The starting design was a 93-residue helical minibinder set against PaaI, a subunit of phenylacetate-CoA oxygenase from Gemmatimonadota. Every structure and every change in binding described here came from a prediction model, and none was measured.

Target sequence: MHTFPRGDPVSPGRPEAWKSVAEVPEVLREPLGRLLLSLADNKRLLGMRYSEWILGAPTLEAGIACSAMAQDEWGHGRILYAMLKDFGYEPGKLEHERESGEYLNSELLDSPPGDWPTMLTLNALLDTALTIQCEALTESRFSPLHYKVRKLLDEERFHFDHARGWTTRLAGADGGRQALAEVFSAATESCLRWFGSASGEIGAALTAEGIVDGDPDTLRARWLARVGPMLDQVGLTVSDRAGALDWTEWDDVRRRSGAGGPDSDTLGRVRGDKNRAMLMD

Starting design: MDFFKEFESFDSEFNKKIYRLLLALYFFLKKKNGKDEDIEELLKMMKKLRKSDSKKVKKEFKKFLKKIVKENDFGDDEYDFIVQILDELDENS

Computed backbone of the complex, before any changes:
């Protein structure tokens, strides 16, 4: 009976864990830092999108759930941003001084969701993609991730259950199934790409060296297995092969499709510009 | 407390909106282990909303929001959440 990995050296035949950034081979530090920054940026912005739907949610319970999930995602982001200090980033600069094009967020988070089915798409599909990526870090060769990732994953079960329940509810309502099919279809491609191109050299090194458990195609398969029942409810069947995806606008460094980034209002809010002006009087 | 039954008791969309915001902040402070006094103040505002002039509760809520910002070391995300609540209370209507 075990609850967690011991602090033991790896088993015979398994490479030793790196216990600090200084132990990580130099060539891997920048790609690892980008992975963590991508997760942190996505979680921070996802938290903002959840918080925007507290009043707009169709029921009181859904609004409270959005408030709770926003706080979960913000907490996850803070943990990840804190780890980036060891990679040479300055959290204050990350939080307050970046332009839109410097964010490593999914294009799905650039703008506020305009309706509940679109918000549910972020909850059901994107939040789950981030969760799948985090699960692939629970046994990472970069061992500082183990405890932190397991802690944030404890909260994600509720996020998935909320998404599943609402998918069923909307799929059973007049017009709900079709509305979900439209937004889920568009977002599914983005989420499948988000795990990265199979030919991405830096991402491949993270998998080969044991930092990430599963190459992009493996992670896509895990994601499809998890969200598949929700996609089935709205009549979607999706190929999980990277060769079927359109990579022409993919930016491997930013881990997103398209140039862009958070829209100007979103940028002002995440940087804190409006908050300071609003409460100074 | 049965927040769902209390919420359904309001006739006014305005009062329902204020109640949602009060309740969202209540769970926010509970999760952050907020002061018992602040939690109790929120619960009192929710009860007052049922019994008295909602304009008074709105003013009281705004004062409360400014107070907790001064009492806590909120990060930018939490601060943005507080500002969103304030914006919803101050709607240009």
């Amino acid at each position: 009976m075990h609850t967690f990995p011991r602090g033991d050296p790896v088993s015979p035949g398994r490479p030793e864990a790196w216990k600090s950034v200084a132990e990580v081979p130099e060539v891997l530090r920048e790609p690892l830092g980008r992975l963590l920054l991508s997760l942190a940026d996505n979680k921070r912005l996802l938290g903002m999108r959840y918080s925007e739907w507290i009043l707009g949610a169709p029921t009181l319970e859904a609004g409270i759930a959005c408030s709770a999930m926003a706080q979960d995602e913000w907490g996850h982001g803070r943990i990840l941003y804190a780890m980036l200090k060891d990679f040479g980033y300055e959290p204050g600069k990350l939080e307050h001084e970046r332009e839109s094009g410097e964010y490593l967020n999914s294009e799905l988070l650039d703008s506020p969701p305009g309706d509940w089915p679109t918000m549910l798409t972020l909850n059901a599909l994107l939040d789950t993609a981030l969760t799948i990526q985090c699960e692939a870090l629970t046994e990472s060769r970069f061992s500082p991730l183990h405890y932190k990732v397991r802690k944030l994953l404890d909260e994600e079960r509720f996020h998935f259950d909320h998404a599943r329940g609402w998918t069923t509810r909307l799929a059973g309502a007049d017009g709900g199934r079709q509305a979900l099919a439209e937004v889920f279809s568009a977002a599914t491609e983005s989420c499948l790409r988000w795990f990265g191109s199979a030919s991405g050299e830096i991402g491949a090194a993270l998998t080969a060296e044991g930092i990430v458990d599963g190459d992009p195609d493996t992670l896509r398969a895990r994601w499809l297995a998890r969200v598949g029942p929700m996609l089935d409810q709205v009549g979607l069947t999706v190929s999980d092969r990277a060769g079927a995806l359109d990579w022409t606008e993919w930016d491997d460094v930013r881990r997103r499709s398209g140039a862009g980034g958070p829209d100007s209002d979103t940028l002002g809010r995440v940087r804190g510009d409006k908050n300071r002006a609003m409460l100074m009087d | 407390m049965d927040f769902f039954k209390e919420f359904e008791s309001f006739d006014s969309e305005f009062n329902k909106k204020i109640y949602r915001l009060l309740l969202a902040l209540y769970f926010f402070l509970k999760k952050k282990n907020g002061k018992d006094e602040d939690i109790e103040e929120l619960l009192k505002m929710m009860k007052k909303l049922r019994k008295s002039d909602s304009k008074k509760v709105k003013k009281e809520f705004k004062k409360f929001l400014k107070k907790i910002v001064k009492e806590n070391d909120f990060g930018d995300d939490e601060y943005d959440f507080i500002v969103q609540i304030l914006d919803e209370l101050d709607e240009n209507s």

The binder sat mainly on its second and fifth helices. From helix 2, Arg20 hydrogen-bonded to the target's backbone at Ile54, Ala57 and Thr59. Nearby, the binder's Phe4, Phe7, Leu23 and Phe27 covered a largely hydrophobic patch formed by the target's Leu60, Glu61 and Ile64. Helix 5 lay across a more polar surface, reaching the target's Arg44, Trp74 and Arg78 and its loop from Asn275 to Leu279. Each variant was made from, and compared with, the best design so far, called the parent.

Changing the binder's valine 83 to asparagine was predicted to stabilize the complex. In helix 5, the valine had rested against the target's Asn275, Met278 and Leu279. Asparagine exchanged that packing for a hydrogen bond to Asn275, which suggests that an amide suited this partly polar loop. The variant became the parent.

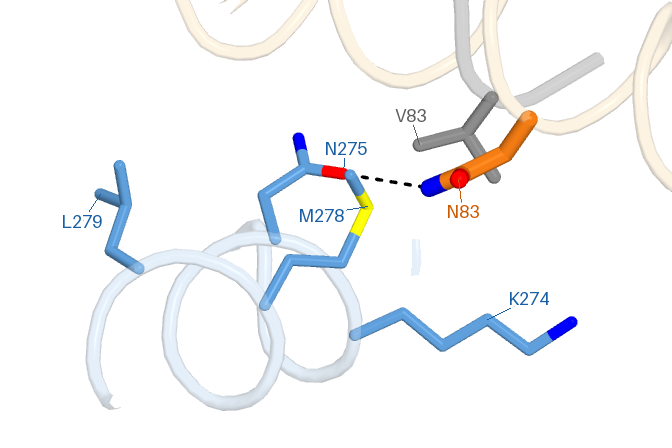
Valine 83 to asparagine beside the target's Asn275, Met278 and Leu279, with the old side chain in gray, the new one in orange and target residues in blue. Dashes in these pictures mark polar contacts in a single prediction; the discussion ignores those that don't recur across predictions.

Phenylalanine 4 to arginine, together with phenylalanine 28 to valine, destabilized the predicted complex. In helix 1, Phe4 had covered the target's Leu60, Glu61 and Ile64, whereas arginine made only a salt bridge to Glu61. In helix 2, Phe28 had lain against the target's Gln71 and Trp74, while valine only grazed Ser67 and Gln71. The lost aromatic packing probably outweighed the new charge pair, and the variant was dropped.

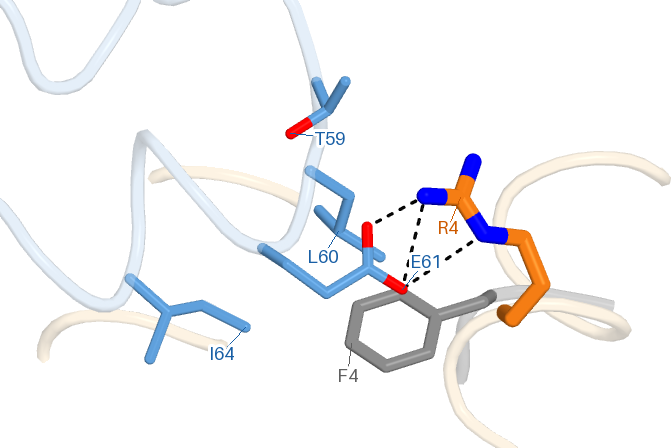
Phenylalanine 4 to arginine near the target's Leu60, Glu61 and Ile64.

The pairing of phenylalanine 7 to tyrosine with aspartate 87 to asparagine was predicted to stabilize the complex. Tyrosine kept the helix 1 contact with the target's Leu60. Asp87, in helix 5, had had no steady partner, but asparagine hydrogen-bonded to the target's Asn275. The binder also shifted, bringing its Lys17 onto the target's Leu55 and its Arg20 onto Ile54. Either substitution could have been responsible, and both were carried forward.

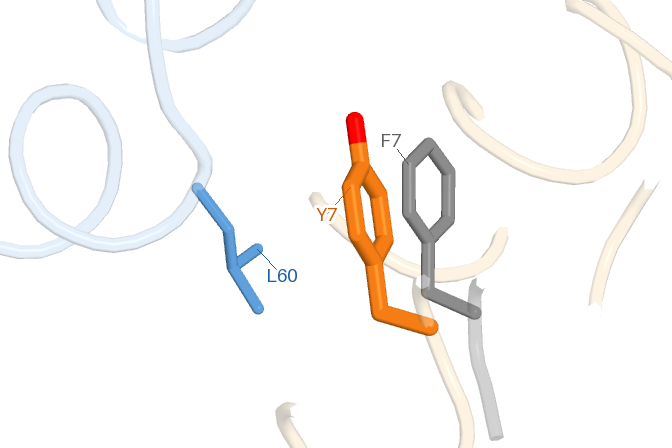
Phenylalanine 7 to tyrosine beside the target's Leu60.

With phenylalanine 4 to leucine and aspartate 80 to asparagine, the modelled complex became less stable. Leucine still reached the target's Glu61 but no longer Leu60. In helix 5, Asp80 had formed a salt bridge with the target's Arg44 and leaned on Trp74. As the binder moved, asparagine bonded instead to the target's Asn275 and the backbone of Arg269. The cost could have arisen at either site, and neither substitution was kept.

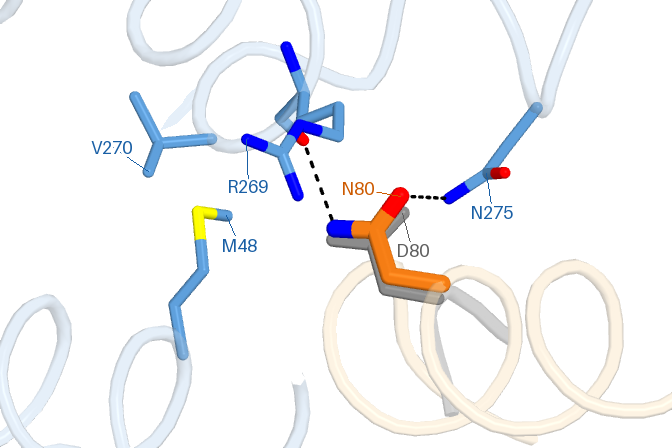
Aspartate 80 to asparagine near the target's Arg269 and Asn275, with the old binder laid onto the new pose.

Phenylalanine 3 to tryptophan and asparagine 87 to threonine left predicted stability about the same. Both rings at position 3 merely brushed the target's Leu60, and threonine preserved the hydrogen bond to the target's Asn275. A hydroxyl could apparently stand in for the amide here. The parent was retained.

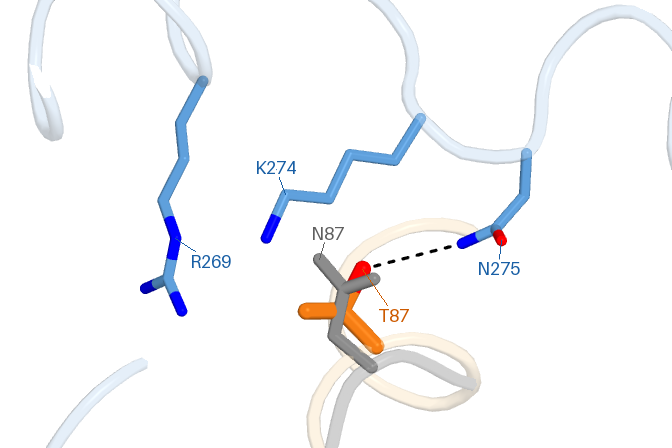
Asparagine 87 to threonine near the target's Lys274 and Asn275.

Glutamate 40 to lysine made no appreciable difference to the predicted complex. This helix 3 position had no lasting contact with the target in either form, which probably explains why reversing its charge mattered so little. It was not adopted.

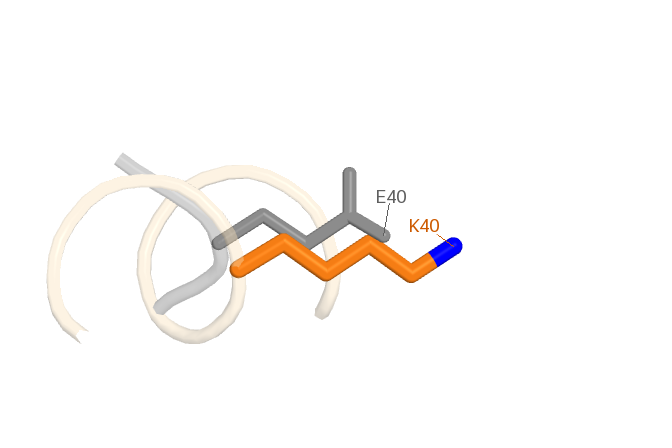
Glutamate 40 to lysine, with no target residue close enough to be drawn.

Combining leucine 23 to alanine with phenylalanine 27 to leucine was predicted to destabilize the complex severely. Leu23 had packed against the target's Leu60 and Ile64, but alanine scarcely reached Ile64. Leucine at 27 still met Ile64, though with a smaller side chain. Shrinking these two helix 2 neighbors likely left the hydrophobic patch poorly covered, and the parent stood.

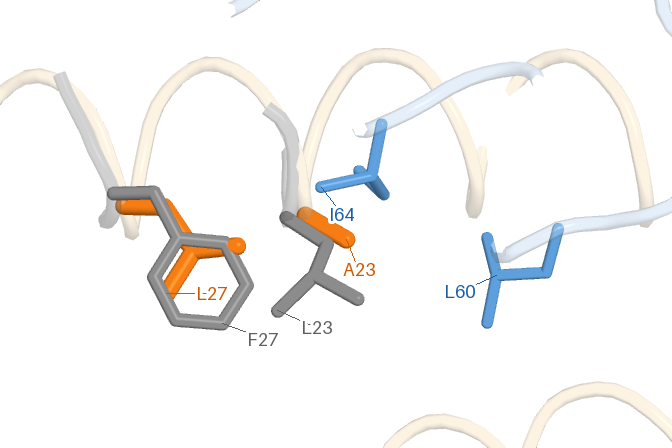
Leucine 23 to alanine and phenylalanine 27 to leucine, facing the target's Leu60 and Ile64.

Alanine 24 to serine with leucine 86 to isoleucine lowered the predicted stability of the complex. In helix 2, serine, like alanine, only skimmed the target around Ile64 and Ser67. In helix 5, Leu86 had rested on the target's Met278 and Leu279, whereas isoleucine hardly touched Leu279. Branching nearer the backbone may have shortened its reach, although a polar serine beside Ile64 could also have contributed. Both were discarded.

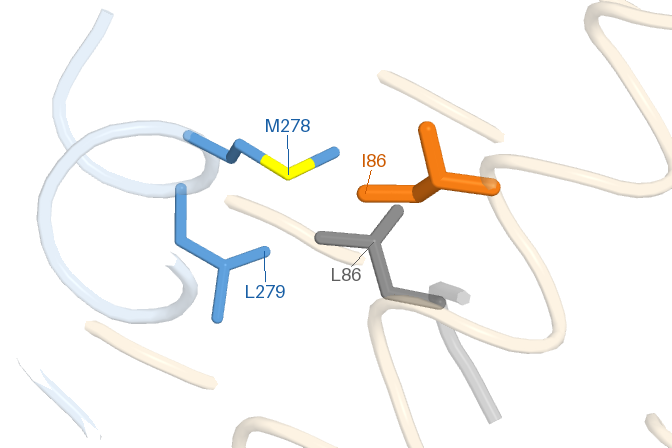
Leucine 86 to isoleucine beside the target's Met278 and Leu279.

Alanine 24 to leucine plus phenylalanine 28 to valine brought a large predicted destabilization. Leucine pressed into the target's Ile54, Leu55, Gly63 and Ile64, while valine kept the contact with Gln71. The binder shifted, and its Lys17 and Arg20 lost their packing on the target's Leu55. Leucine may have been too bulky for the space, but Val28 had also appeared in an earlier destabilized variant and could have shared the cost. The parent was unchanged.

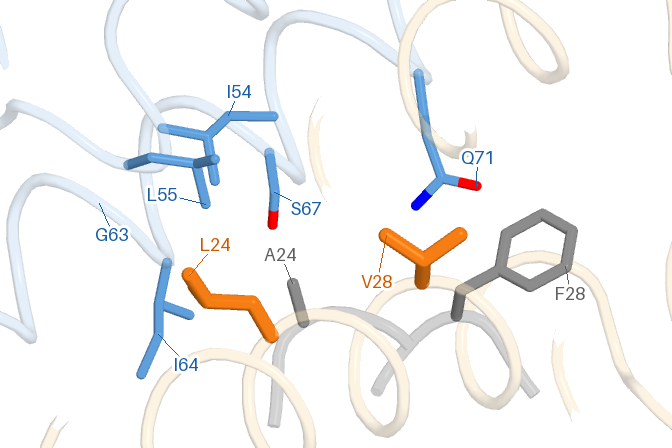
Alanine 24 to leucine and phenylalanine 28 to valine among the target's Ile54, Leu55, Ile64 and Gln71.

Aspartate 80 to threonine, made alongside serine 93 to leucine, stabilized the complex in the prediction. Threonine kept the packing on the target's Trp74, giving up the salt bridge to Arg44 but also removing a negative charge near Glu95. The binder's Asp76 took over the pairing with the target's Arg44, and its Gln84 gained a hydrogen bond to the target's Ser51. Terminal residue 93 had no steady contact before or after, so position 80 was the likelier cause. Charge removal may not have been the whole reason, since the Asn80 variant had fared poorly. This design became the parent.

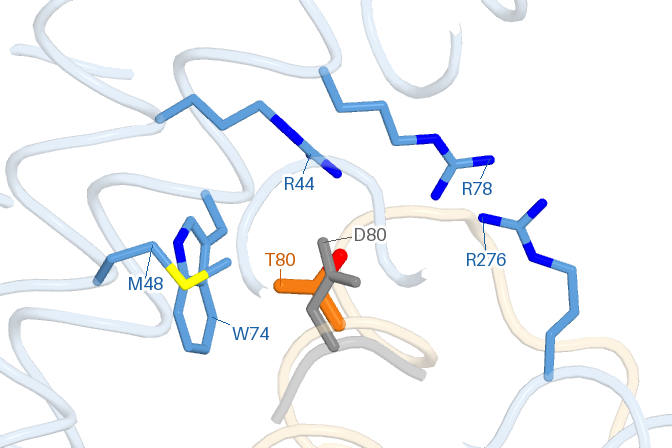
Aspartate 80 to threonine near the target's Arg44 and Trp74.

Predicted stability was essentially unchanged by aspartate 76 to serine. This helix 5 aspartate had bonded to the target's Arg44 and His96 while sitting close to the like-charged Glu95. Serine hydrogen-bonded to Glu95 instead, and the binder's Thr80 picked up Arg44. Gains and losses seemed to cancel, and the aspartate stayed.

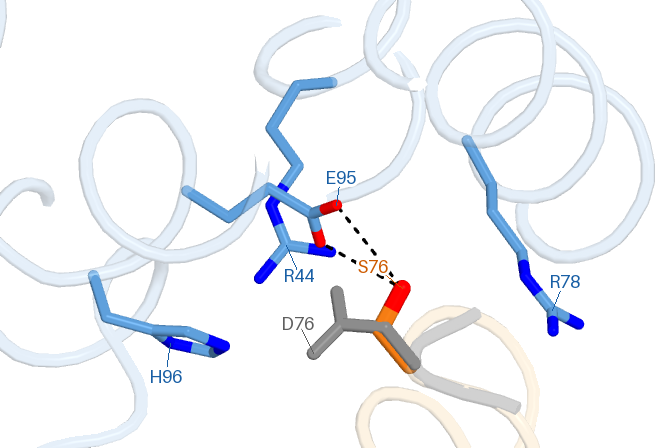
Aspartate 76 to serine among the target's Arg44, Glu95 and His96.

Alanine 24 to leucine with aspartate 90 to tryptophan was predicted to destabilize the complex. Leucine again filled in against the target's Ile54, Leu55 and Ile64. The binder moved, and its Arg20 lost hydrogen bonds to the target's backbone at Ile54 and Leu55. Tryptophan found no steady partner where Asp90, in helix 5, had grazed the target's Lys274 and Asn275. A second shift with Leu24 pointed to crowding, though that substitution was never tested alone. The variant was set aside.

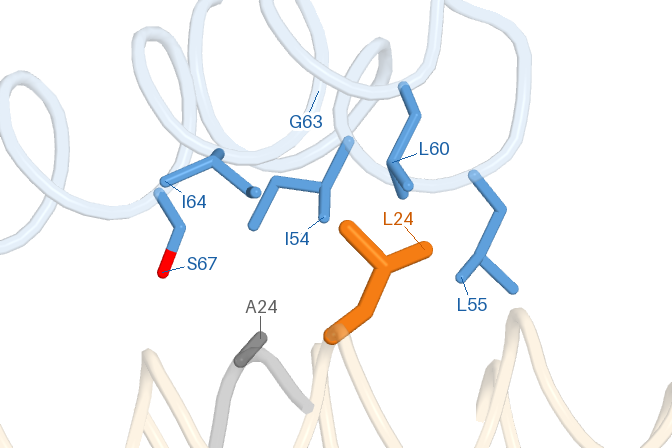
Alanine 24 to leucine among the target's Ile54, Leu55, Leu60 and Ile64.

On its own, arginine 20 to glutamate sharply destabilized the predicted complex. The arginine had hydrogen-bonded to the target's backbone at Ile54, Leu55, Ala57 and Thr59. Glutamate still lay against Leu55 and Leu60 but made none of those bonds, presumably because a carboxylate cannot donate hydrogen bonds to backbone carbonyls. Arginine was kept.

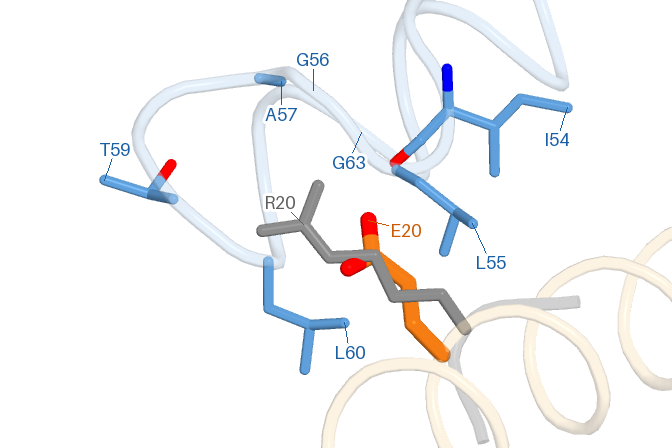
Arginine 20 to glutamate at the target's loop from Ile54 to Thr59.

When arginine 20 to glutamate was joined by asparagine 87 to serine, the predicted destabilization was again large. The same backbone bonds disappeared, and serine lost the hydrogen bond to the target's Asn275, only brushing Met278. Glu20 had been so costly alone that serine's share could not be judged. Neither was carried forward.

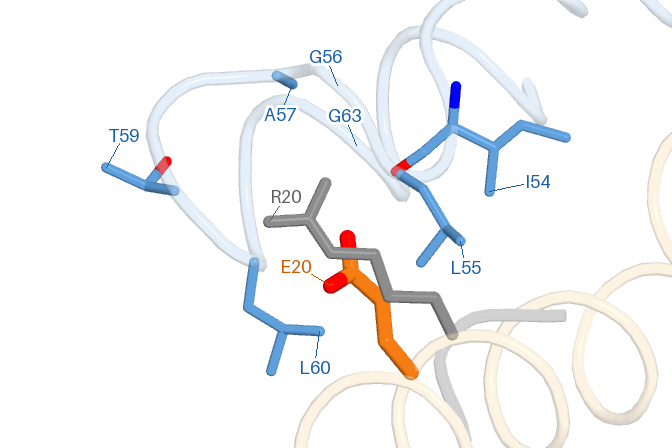
Arginine 20 to glutamate beside the target's Ile54, Leu55, Ala57 and Thr59.

Aspartate 76 to serine with glutamate 91 to aspartate neither stabilized nor destabilized the modelled complex appreciably. Ser76 again traded the target's Arg44 and His96 for a hydrogen bond to Glu95. In helix 5, Glu91 had formed salt bridges with the target's Arg269 and Lys274, and the shorter aspartate held only Lys274, apparently at little cost. The parent remained.

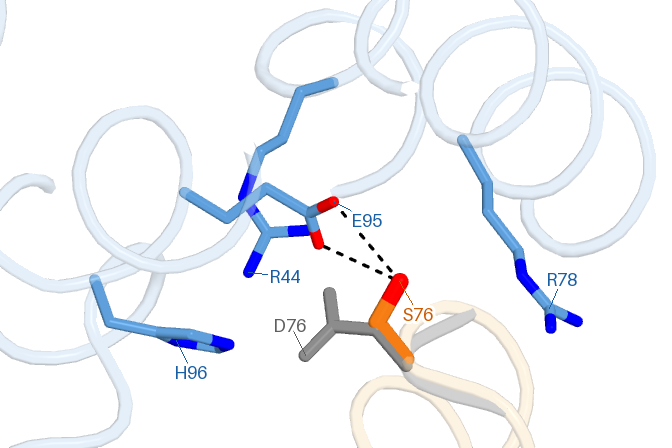
Aspartate 76 to serine near the target's Arg44, Arg78 and Glu95.

The best design overall carried phenylalanine 7 to tyrosine, aspartate 80 to threonine, valine 83 to asparagine, aspartate 87 to asparagine and serine 93 to leucine. It was predicted to form a far more stable complex than the starting design, with a confidently modelled interface.

Final design: MDFFKEYESFDSEFNKKIYRLLLALYFFLKKKNGKDEDIEELLKMMKKLRKSDSKKVKKEFKKFLKKIVKENDFGDDEYTFINQILNELDENL

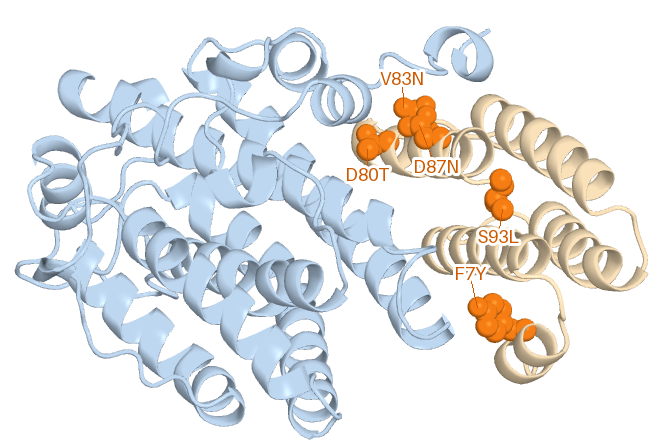
The whole final complex, with the target in pale blue, the binder in pale orange and the side chains that differ from the start as orange spheres.

Against this target, the predictions favored a binder with arginine at position 20, bonded to the backbone of the target's Ile54 to Thr59 loop. They also favored large hydrophobic side chains at binder positions 4, 7, 23 and 27 over the target's Leu60 and Ile64, a phenylalanine at 28 against Gln71 and a small alanine at 24, although the evidence for these came from paired substitutions. Along helix 5, they favored neutral hydrogen-bonding residues facing the target's Asn275 (asparagine at 83, and asparagine or threonine at 87), with threonine at 80 against Trp74 and leucine at 86 against Met278 and Leu279. Binder positions 3, 40, 76 and 91 tolerated the changes tried. The predictions argued most clearly against glutamate at 20, and also against thinning the hydrophobic cover or adding bulk at 24, where extra contacts came with a displaced binder.